Mutations in a minibinder against phosphoglycerate mutase

The target is the 2,3-diphosphoglycerate-dependent phosphoglycerate mutase from Chloroflexota.

Target sequence: MARIILVRHGQTEWNRQERFRGWVEIDLDETGLRQAEAVAPRIAQWEVAAIYSSPLRRAMATAQIIANRLSLPVVPLEGINDMNFGIWQGLSIGEVKENYPELFDLWRYSPQKLEIPQGESLEDVRKRVVATIDDLTARHEGATVALVTHRVVCKVLLCHLLGLDNSHFWQIAQDATAINLFEITEGKATVTLLNDTCHLRAL

Starting binder sequence: MDPLERFEELKKYVKDNFSSEDYYYPQFMDSMSRAEKKLKEALKHSSPEEKKRSKKKAEQRLPFFIEFIEYMEKKKQ

The predicted pose of the binder on its target:
């Protein structure tokens, strides 16, 4: 049995502005830094053997704040990188609605069908994330591992763990620095915590 | 091999093979320095049992520093 602590990175300015990020680098804002400081003591209460992060700086920074309490390196992991939003990267929701109304309707109502030029689909993300989790759980049997990643990755993975396809993408909330916890035994997952933000109540 | 000697080997490898301007270079070096400092302090000021435990912890961390280097190697390509 391997246990995974899955954390969404802290807030960035583009989260506040509702801009698509993908592989564009945007740093944590002041709120995001405070969120990471708040989640770190909570994660430290588990006996964490390893910390992995999406290679993007917003995720690495969140993970590093957690790792400072644990004397662990943050190991970058390409398989949990954000979704590549292709030609939507850097655009606001308003700009996407204006310039790509049919694709935006897919994003809203049928996200599993969306294919953005030069980007990834939700299915592309699911395939690489699931392969990554399978590898980690095989390598970390009997241990607890923390992963810091992105909203899309968290939602896609949690749908998969619950036996849902990506048409359910919008049915799972994932807040900045939210904690999810799941255990994998012989390929079967049990989700024991989902979108927990108790560490943010005093902020 | 002694964990402190391994830390020095890995730091030298990273210094010799990667630019200090790479985003991941300071991330690696800062993490390694924290681990090294904690072990050195434990070896200097702790009971024999605490020294043994601290060495074991450091040995258990080494594979993750190696895995970090492997990521940096892949990104060079």
């Amino acid at each position: 049995m391997a246990r995974i602590i899955l954390v969404r990175h802290g807030q960035t300015e583009w989260n506040r502005q509702e801009r698509f990020r993908g592989w564009v680098e945007i740093d944590l804002d002041e709120t995001g830094l405070r969120q990471a400081e708040a989640v770190a003591p909570r994660i430290a209460q588990w006996e964490v053997a390893a910390i992995y992060s999406s290679p993007l700086r917003r995720a690495m920074a969140t993970a590093q704040i957690i790792a400072n309490r644990l004397s662990l390196p943050v190991v970058p992991l390409e398989g949990i990188n954000d979704m590549n939003f292709g030609i939507w990267q850097g655009l606001s929701i308003g700009e996407v609605k204006e310039n790509y109304p049919e694709l935006f309707d897919l994003w809203r109502y049928s996200p599993q069908k969306l294919e953005i030029p030069q980007g990834e689909s939700l299915e592309d993300v699911r395939k690489r994330v699931v392969a990554t989790i399978d590898d980690l759980t095989a390598r970390h049997e009997g241990a607890t591992v923390a992963l810091v990643t992105h909203r899309v990755v968290c939602k896609v993975l949690l749908c998969h763990l619950l036996g849902l396809d990506n048409s359910h993408f919008w049915q799972i909330a994932q807040d900045a620095t939210a904690i999810n916890l799941f255990e994998i035994t012989e390929g079967k997952a049990t989700v024991t915590l989902l979108n927990d933000t108790c560490h943010l109540r005093a902020l | 091999m002694d964990p402190l000697e391994r830390f020095e080997e890995l730091k030298k490898y990273v210094k010799d093979n990667f630019s200090s301007e790479d985003y991941y270079y300071p991330q690696f070096m800062d993490s390694m320095s924290r681990a090294e400092k904690k072990l050195k302090e434990a070896l200097k000021h702790s009971s024999p049992e605490e020294k043994k435990r601290s060495k074991k912890k450091a040995e258990q961390r080494l594979p993750f520093f190696i895995e970090f280097i492997e990521y940096m190697e892949k990104k060079k390509q």

All structures were computed, not measured, as was every verdict on whether a change strengthened, weakened or preserved binding.

The first variant, S31Q, left the modelled interaction about as strong as that of the starting design, which remained the template. In the binder's second helix, S31 had rested against the target's P73. The longer glutamine kept that contact, hydrogen-bonded to target Q64, and both touched V74 and bonded to its backbone. Meanwhile binder Y24 exchanged packing on target M60 for packing on P55. The added hydrogen bonds brought no net benefit.

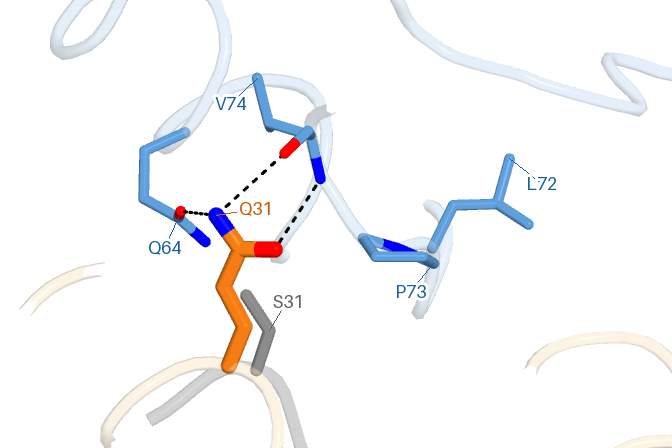
S31Q near target Q64, L72, P73 and V74, with the old side chain gray, the new one orange and target residues blue. Dashes in these pictures mark polar contacts in a single prediction; the discussion ignores those that don't recur across predictions.

K38R, further along that helix, also made little difference to the modelled interaction and was not kept. The lysine had hydrogen-bonded to target S71. Arginine preserved the positive charge and the bond while adding some packing against the serine, so it did much the same job.

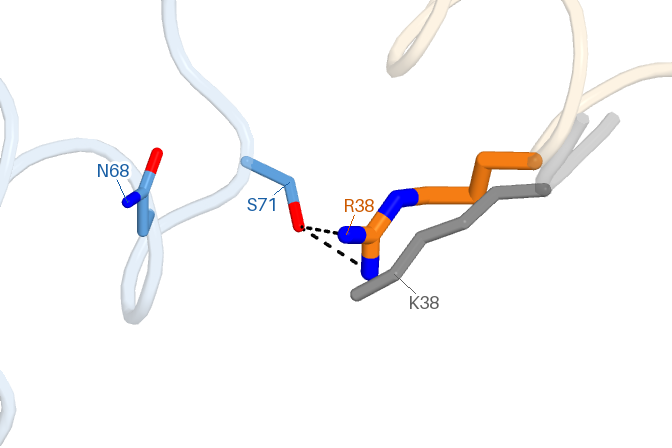
K38R beside target N68 and S71.

E67D weakened the modelled interaction. From the binder's third helix, E67 had formed a salt bridge with target R139, hydrogen-bonded to Y52 and leaned on Y52 and V75. Aspartate, one carbon shorter, held on to R139 and Y52 but lost V75, and the binder shifted. New contacts formed around target E47, A49 and G142, while binder Y23 left target R57 and M60 and binder Y24 lost its bond to the target's P55 backbone. The shorter reach may have pulled the binder out of place.

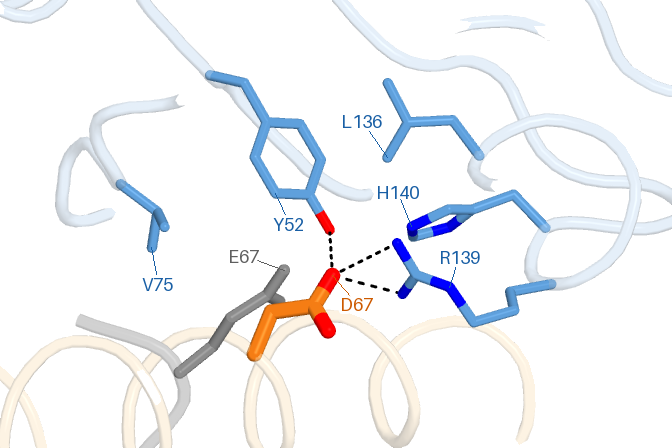
E67D among target Y52, V75, L136, R139 and H140.

With S31T, the modelled interaction again became weaker. Threonine lay against target P73 just as serine had, so the contacts do not explain the result. Since the larger glutamine was tolerated, size alone is an unlikely cause; branching close to the backbone may suit this helical position poorly.

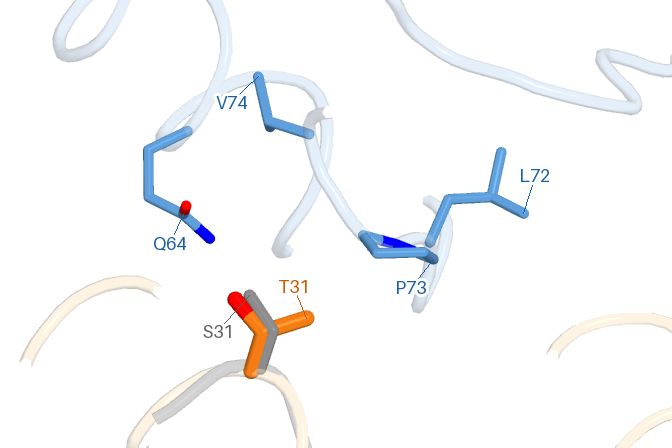
S31T with target Q64, L72, P73 and V74.

F68L and Y71D, made together in the third helix, left the modelled interaction much weaker. F68 had covered target V74 and P76, and Y71 had lain against P55 and P76. Leucine met P73 and V75 instead, while aspartate found no stable partner. Binder Y23 and Y24 also lost contacts around target P55, R57 and M60, though binder S31 and R34 gained backbone hydrogen bonds. A small charged group is a poor cover for prolines, but the two mutations' effects cannot be separated here.

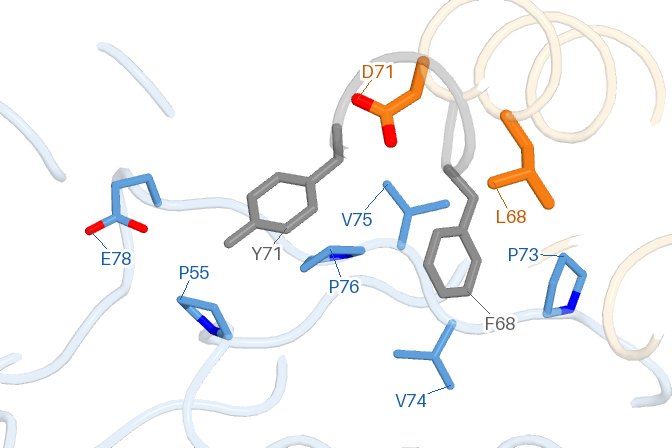
F68L and Y71D opposite target P55, P73, V74, V75, P76 and E78.

E67Q gave a weaker modelled interaction too. Glutamine has the length of glutamate without its charge, and the salt bridge to target R139 became an ordinary hydrogen bond. The side chain's contacts with Y52 and V75 disappeared, as did the bond from binder K38 to target S71. Taken with E67D, this suggests that the position needs both charge and reach.

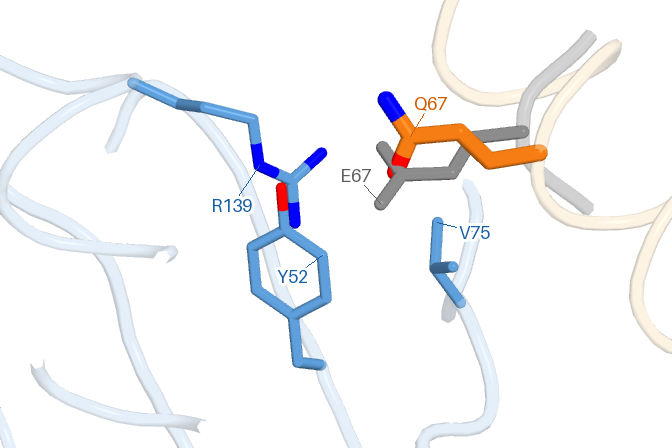
E67Q facing target Y52, V75 and R139.

The next variant combined R34Y with K38E in the second helix, and the modelled interaction weakened. R34 had hydrogen-bonded to target N68, whereas tyrosine only rested against it. Glutamate at 38 still bonded to target S71 and also packed against it. The lost bond to N68 is a plausible cause, but the charge reversal at 38 could have contributed.

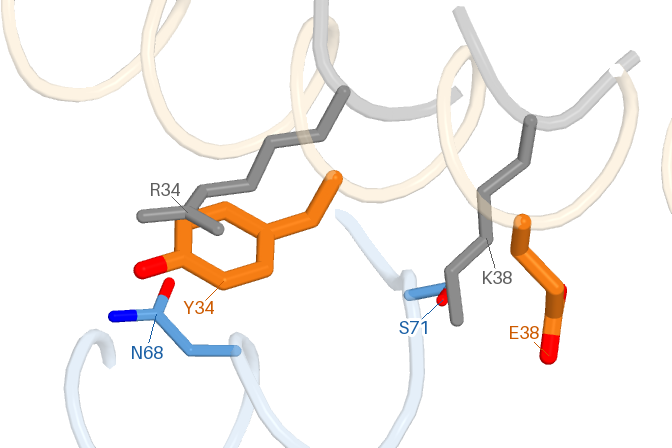
R34Y and K38E alongside target N68 and S71.

Y71F strengthened the modelled interaction, and this variant became the template. Phenylalanine sat against target P55 and P76 just as tyrosine had, so the contacts alone do not account for the gain. Aromatic rings stack well on prolines, and removing the hydroxyl may have spared the cost of partly burying a polar group with no target partner.

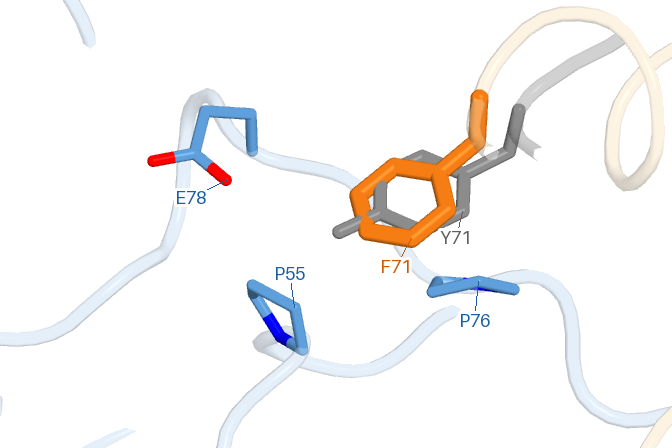
Y71F next to target P55, P76 and E78.

Adding Q27L and F68V made the modelled interaction stronger still, and both joined Y71F in the template. Q27, in the second helix, had had no consistent partner, whereas leucine lay against target Q64. At 68, phenylalanine on target P76 gave way to valine on V75. Binder S31 gained a hydrogen bond to target Q64, and binder R61 one to the L70 backbone, while the bonds from binder K38 to target S71 and from binder E67 to target Y52 were lost. The nonpolar surfaces may have fitted together better, though neither mutation can be credited alone.

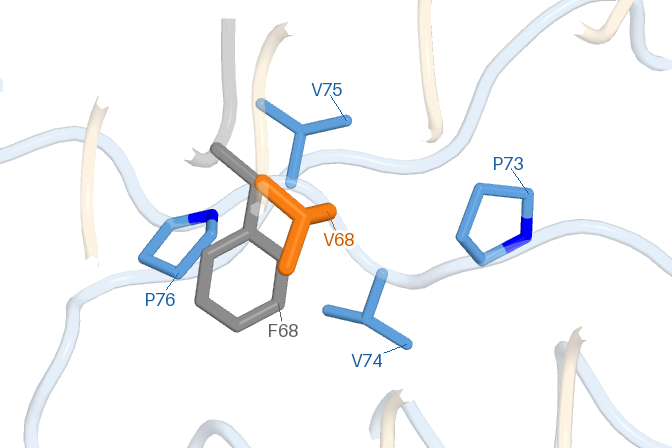
F68V near target P73, V74, V75 and P76.

R61K left the modelled interaction essentially unchanged and was not carried forward. In the third helix, R61 had hydrogen-bonded to the backbone of target L70 and S71 and lain along L72. Lysine lost only the bond to L70. A long side chain with a positive tip was apparently enough for this loop.

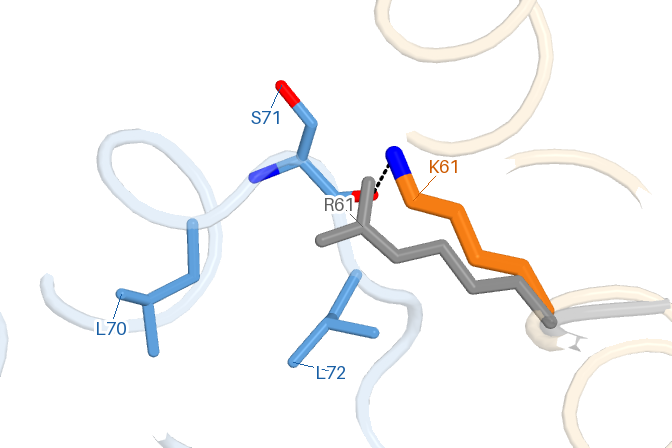
R61K with target L70, S71 and L72.

When Y24D was paired with V68A, the modelled interaction became far weaker. Y24, in the second helix, had hydrogen-bonded to the backbone of target P55 while its ring contacted M60 and P76. Aspartate merely grazed M60, and binder Y23 lost its hold on that methionine. Alanine at 68 gave up target V75 and scarcely reached V74. Both mutations stripped nonpolar surface from the interface, which probably explains the loss without showing which mattered more.

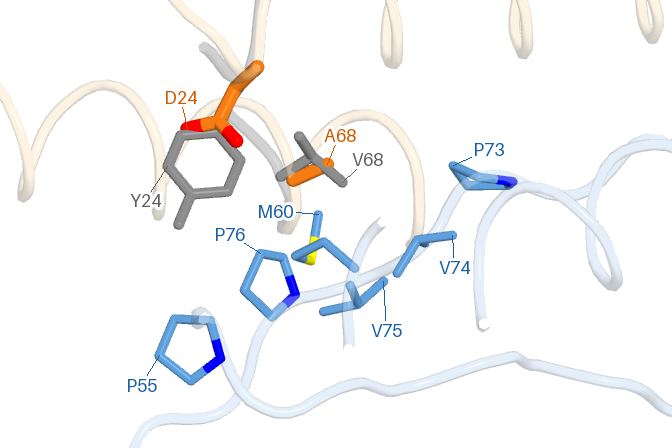
Y24D and V68A among target P55, M60, P73, V74, V75 and P76.

The modelled interaction held steady with K38L, and the template stayed as it was. By now the lysine only brushed target S71, and leucine did the same. Removing the charge at no evident cost suggests that this position contributed little.

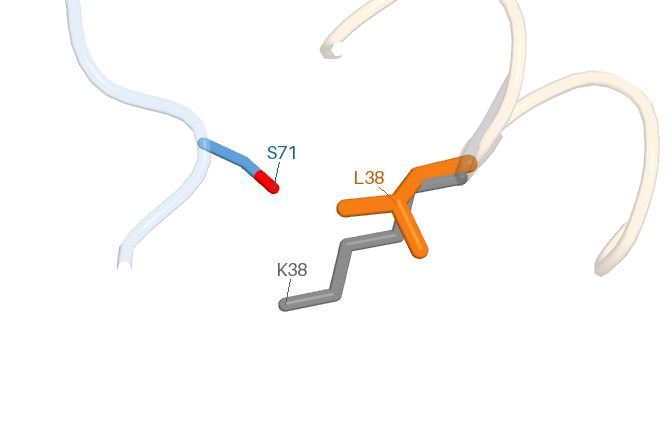
K38L beside target S71.

F64L with F65L, neighbours in the third helix, also left the modelled interaction about level, and neither was kept. F64 had touched target A50, P73, V75 and H140, and leucine retained all but H140. At 65, either side chain met P73. Binder K38 regained its hydrogen bond to target S71, while binder S31 and R61 lost theirs to target Q64 and L70, respectively. This patch seemed to need nonpolar bulk more than aromatic rings.

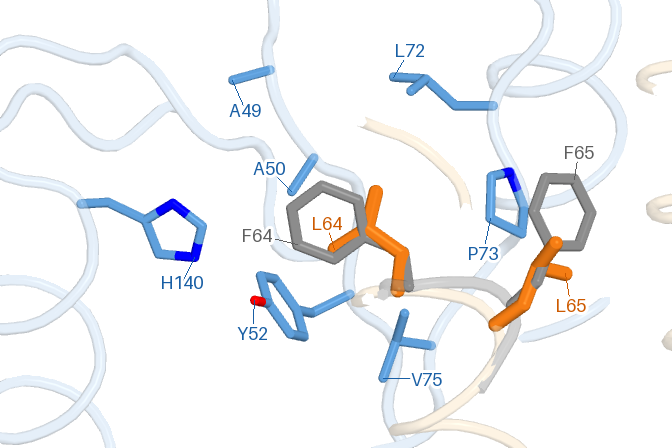
F64L and F65L facing target A49, A50, Y52, L72, P73, V75 and H140.

I66V had no appreciable effect on the modelled interaction and was set aside. Neither isoleucine nor valine at this third-helix position made a lasting contact with the target, so removing a carbon changed little at the interface.

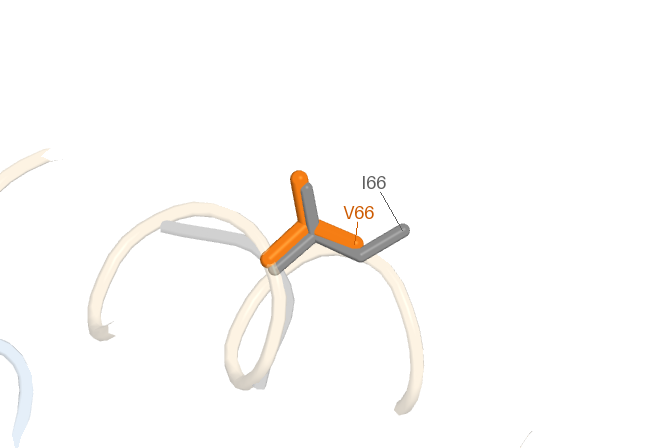
I66V, with no target residue close enough to be drawn.

Combining R34M with F65L made the modelled interaction weaker. Methionine lost the arginine's hydrogen bond and packing on target N68 and settled against S71, while leucine at 65 still met P73. The surrounding hydrogen bonds changed as they had with F64L and F65L. Because F65L was tolerated in that pair, R34M is the likelier cause. This would fit the R34Y variant, which also lost the bond to N68, although position 34 was never changed alone.

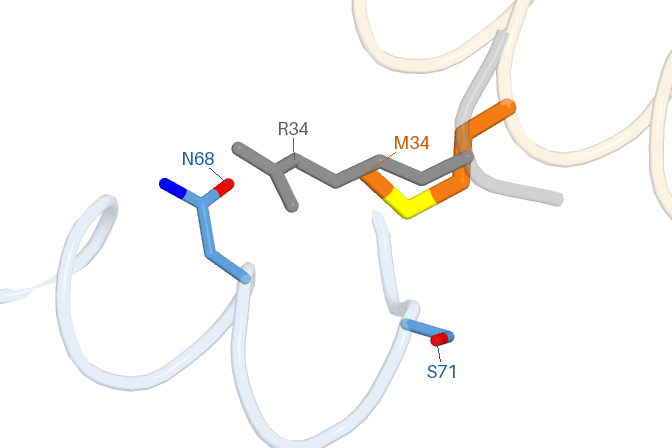
R34M near target N68 and S71.

With D30E, the modelled interaction was much the same, and the template was retained. D30, in the second helix, had hardly reached target Q64 and N68. The longer glutamate hydrogen-bonded to N68, but such a bond may do little more than replace one to water.

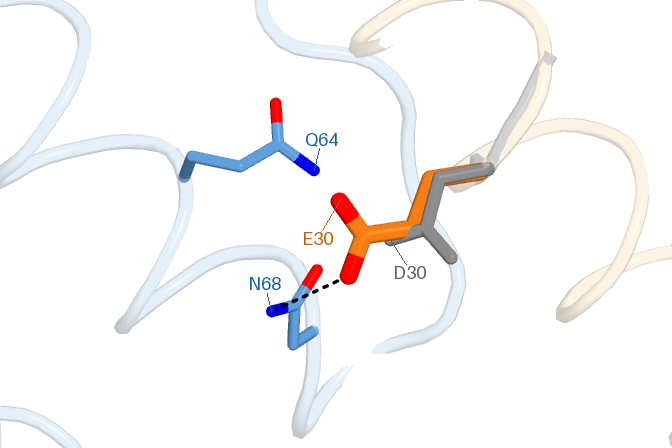
D30E with target Q64 and N68.

F71L weakened the modelled interaction greatly. Leucine left target P55 and P76 for V75, and the binder moved to a different position. Binder Y23 went from target R57 and M60 to Q64, while binder Y24 traded its hydrogen bond to the target's P55 backbone for one to V74. Being nonpolar was evidently not enough at 71, and a broad, flat ring probably helps to hold the binder over the prolines.

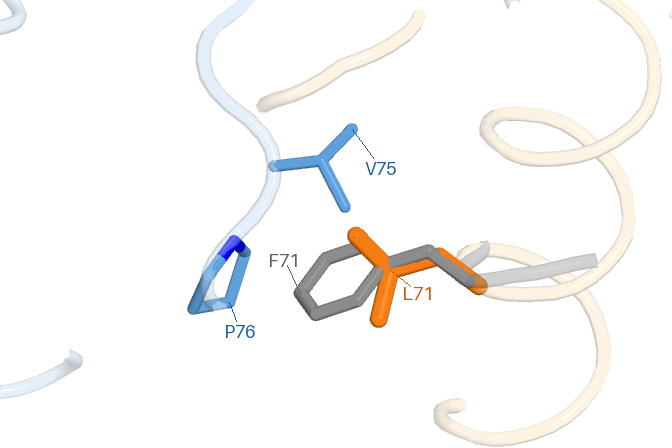
F71L near target V75 and P76, with the old binder laid onto the new pose.

L27V likewise made the modelled interaction far weaker. Leucine had lain against target Q64, whereas the shorter valine contacted P73. The lost reach may have mattered, as may valine's poorer fit to a helix. The original glutamine had no steady contact with Q64 either, so that contact alone may not explain so large a loss.

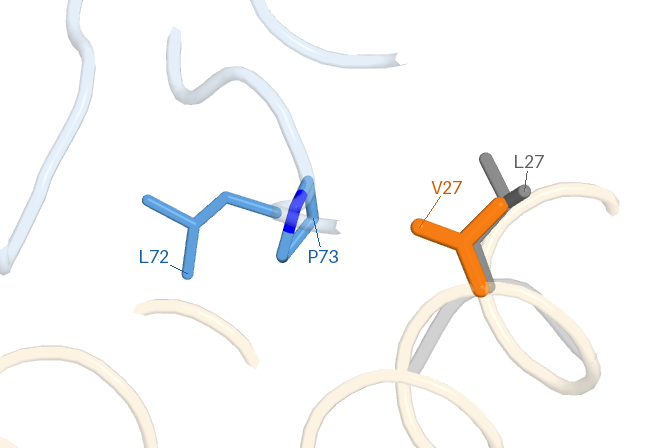
L27V near target L72 and P73, with the old binder laid onto the new pose.

The best design overall carried Q27L, F68V and Y71F. Its modelled interaction was far stronger than that of the starting binder, and its interface was predicted with confidence.

Final binder sequence: MDPLERFEELKKYVKDNFSSEDYYYPLFMDSMSRAEKKLKEALKHSSPEEKKRSKKKAEQRLPFFIEVIEFMEKKKQ

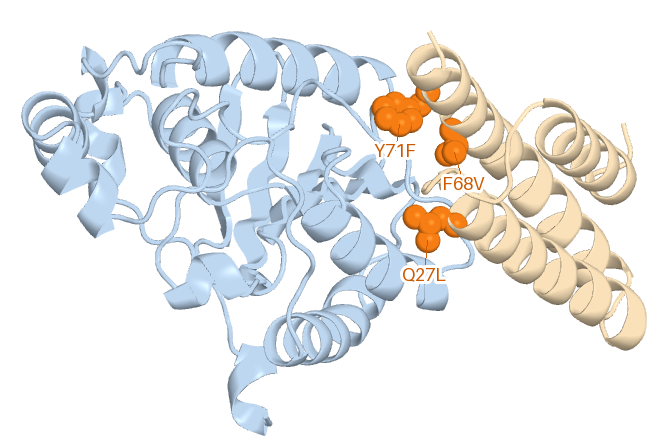
The whole final complex, with the target pale blue, the binder pale orange and the side chains that differ from the start as orange spheres.

For this target, the predictions favor a binder that covers the largely nonpolar surface formed by P55, M60 and the stretch from P73 to P76. Binder position 71 did best with phenylalanine over the target's P55 and P76, ahead of tyrosine and far ahead of leucine. Binder Y24 appears to support it by packing nearby and bonding to the P55 backbone, with the unmutated Y23 beside it on target R57 and M60. Leucine at 27, against target Q64, and valine at 68, against target V75, were favored as a pair, while 64 and 65 accepted leucines in place of phenylalanines.

Among the binder's polar residues, the predictions favor glutamate at 67 for its charge and reach to target R139, and probably arginine at 34 for its bond to target N68. Position 61 took arginine or lysine, and 30, 38 and 66 tolerated the single mutations tried. They argue against shortening or neutralizing E67, placing valine at 27 or threonine at 31, and removing the ring at 71 or, less certainly, at 24. Extra hydrogen bonds from positions 30 and 31 brought no predicted gain, and the improvements came from adjusting the nonpolar side chains that face the target.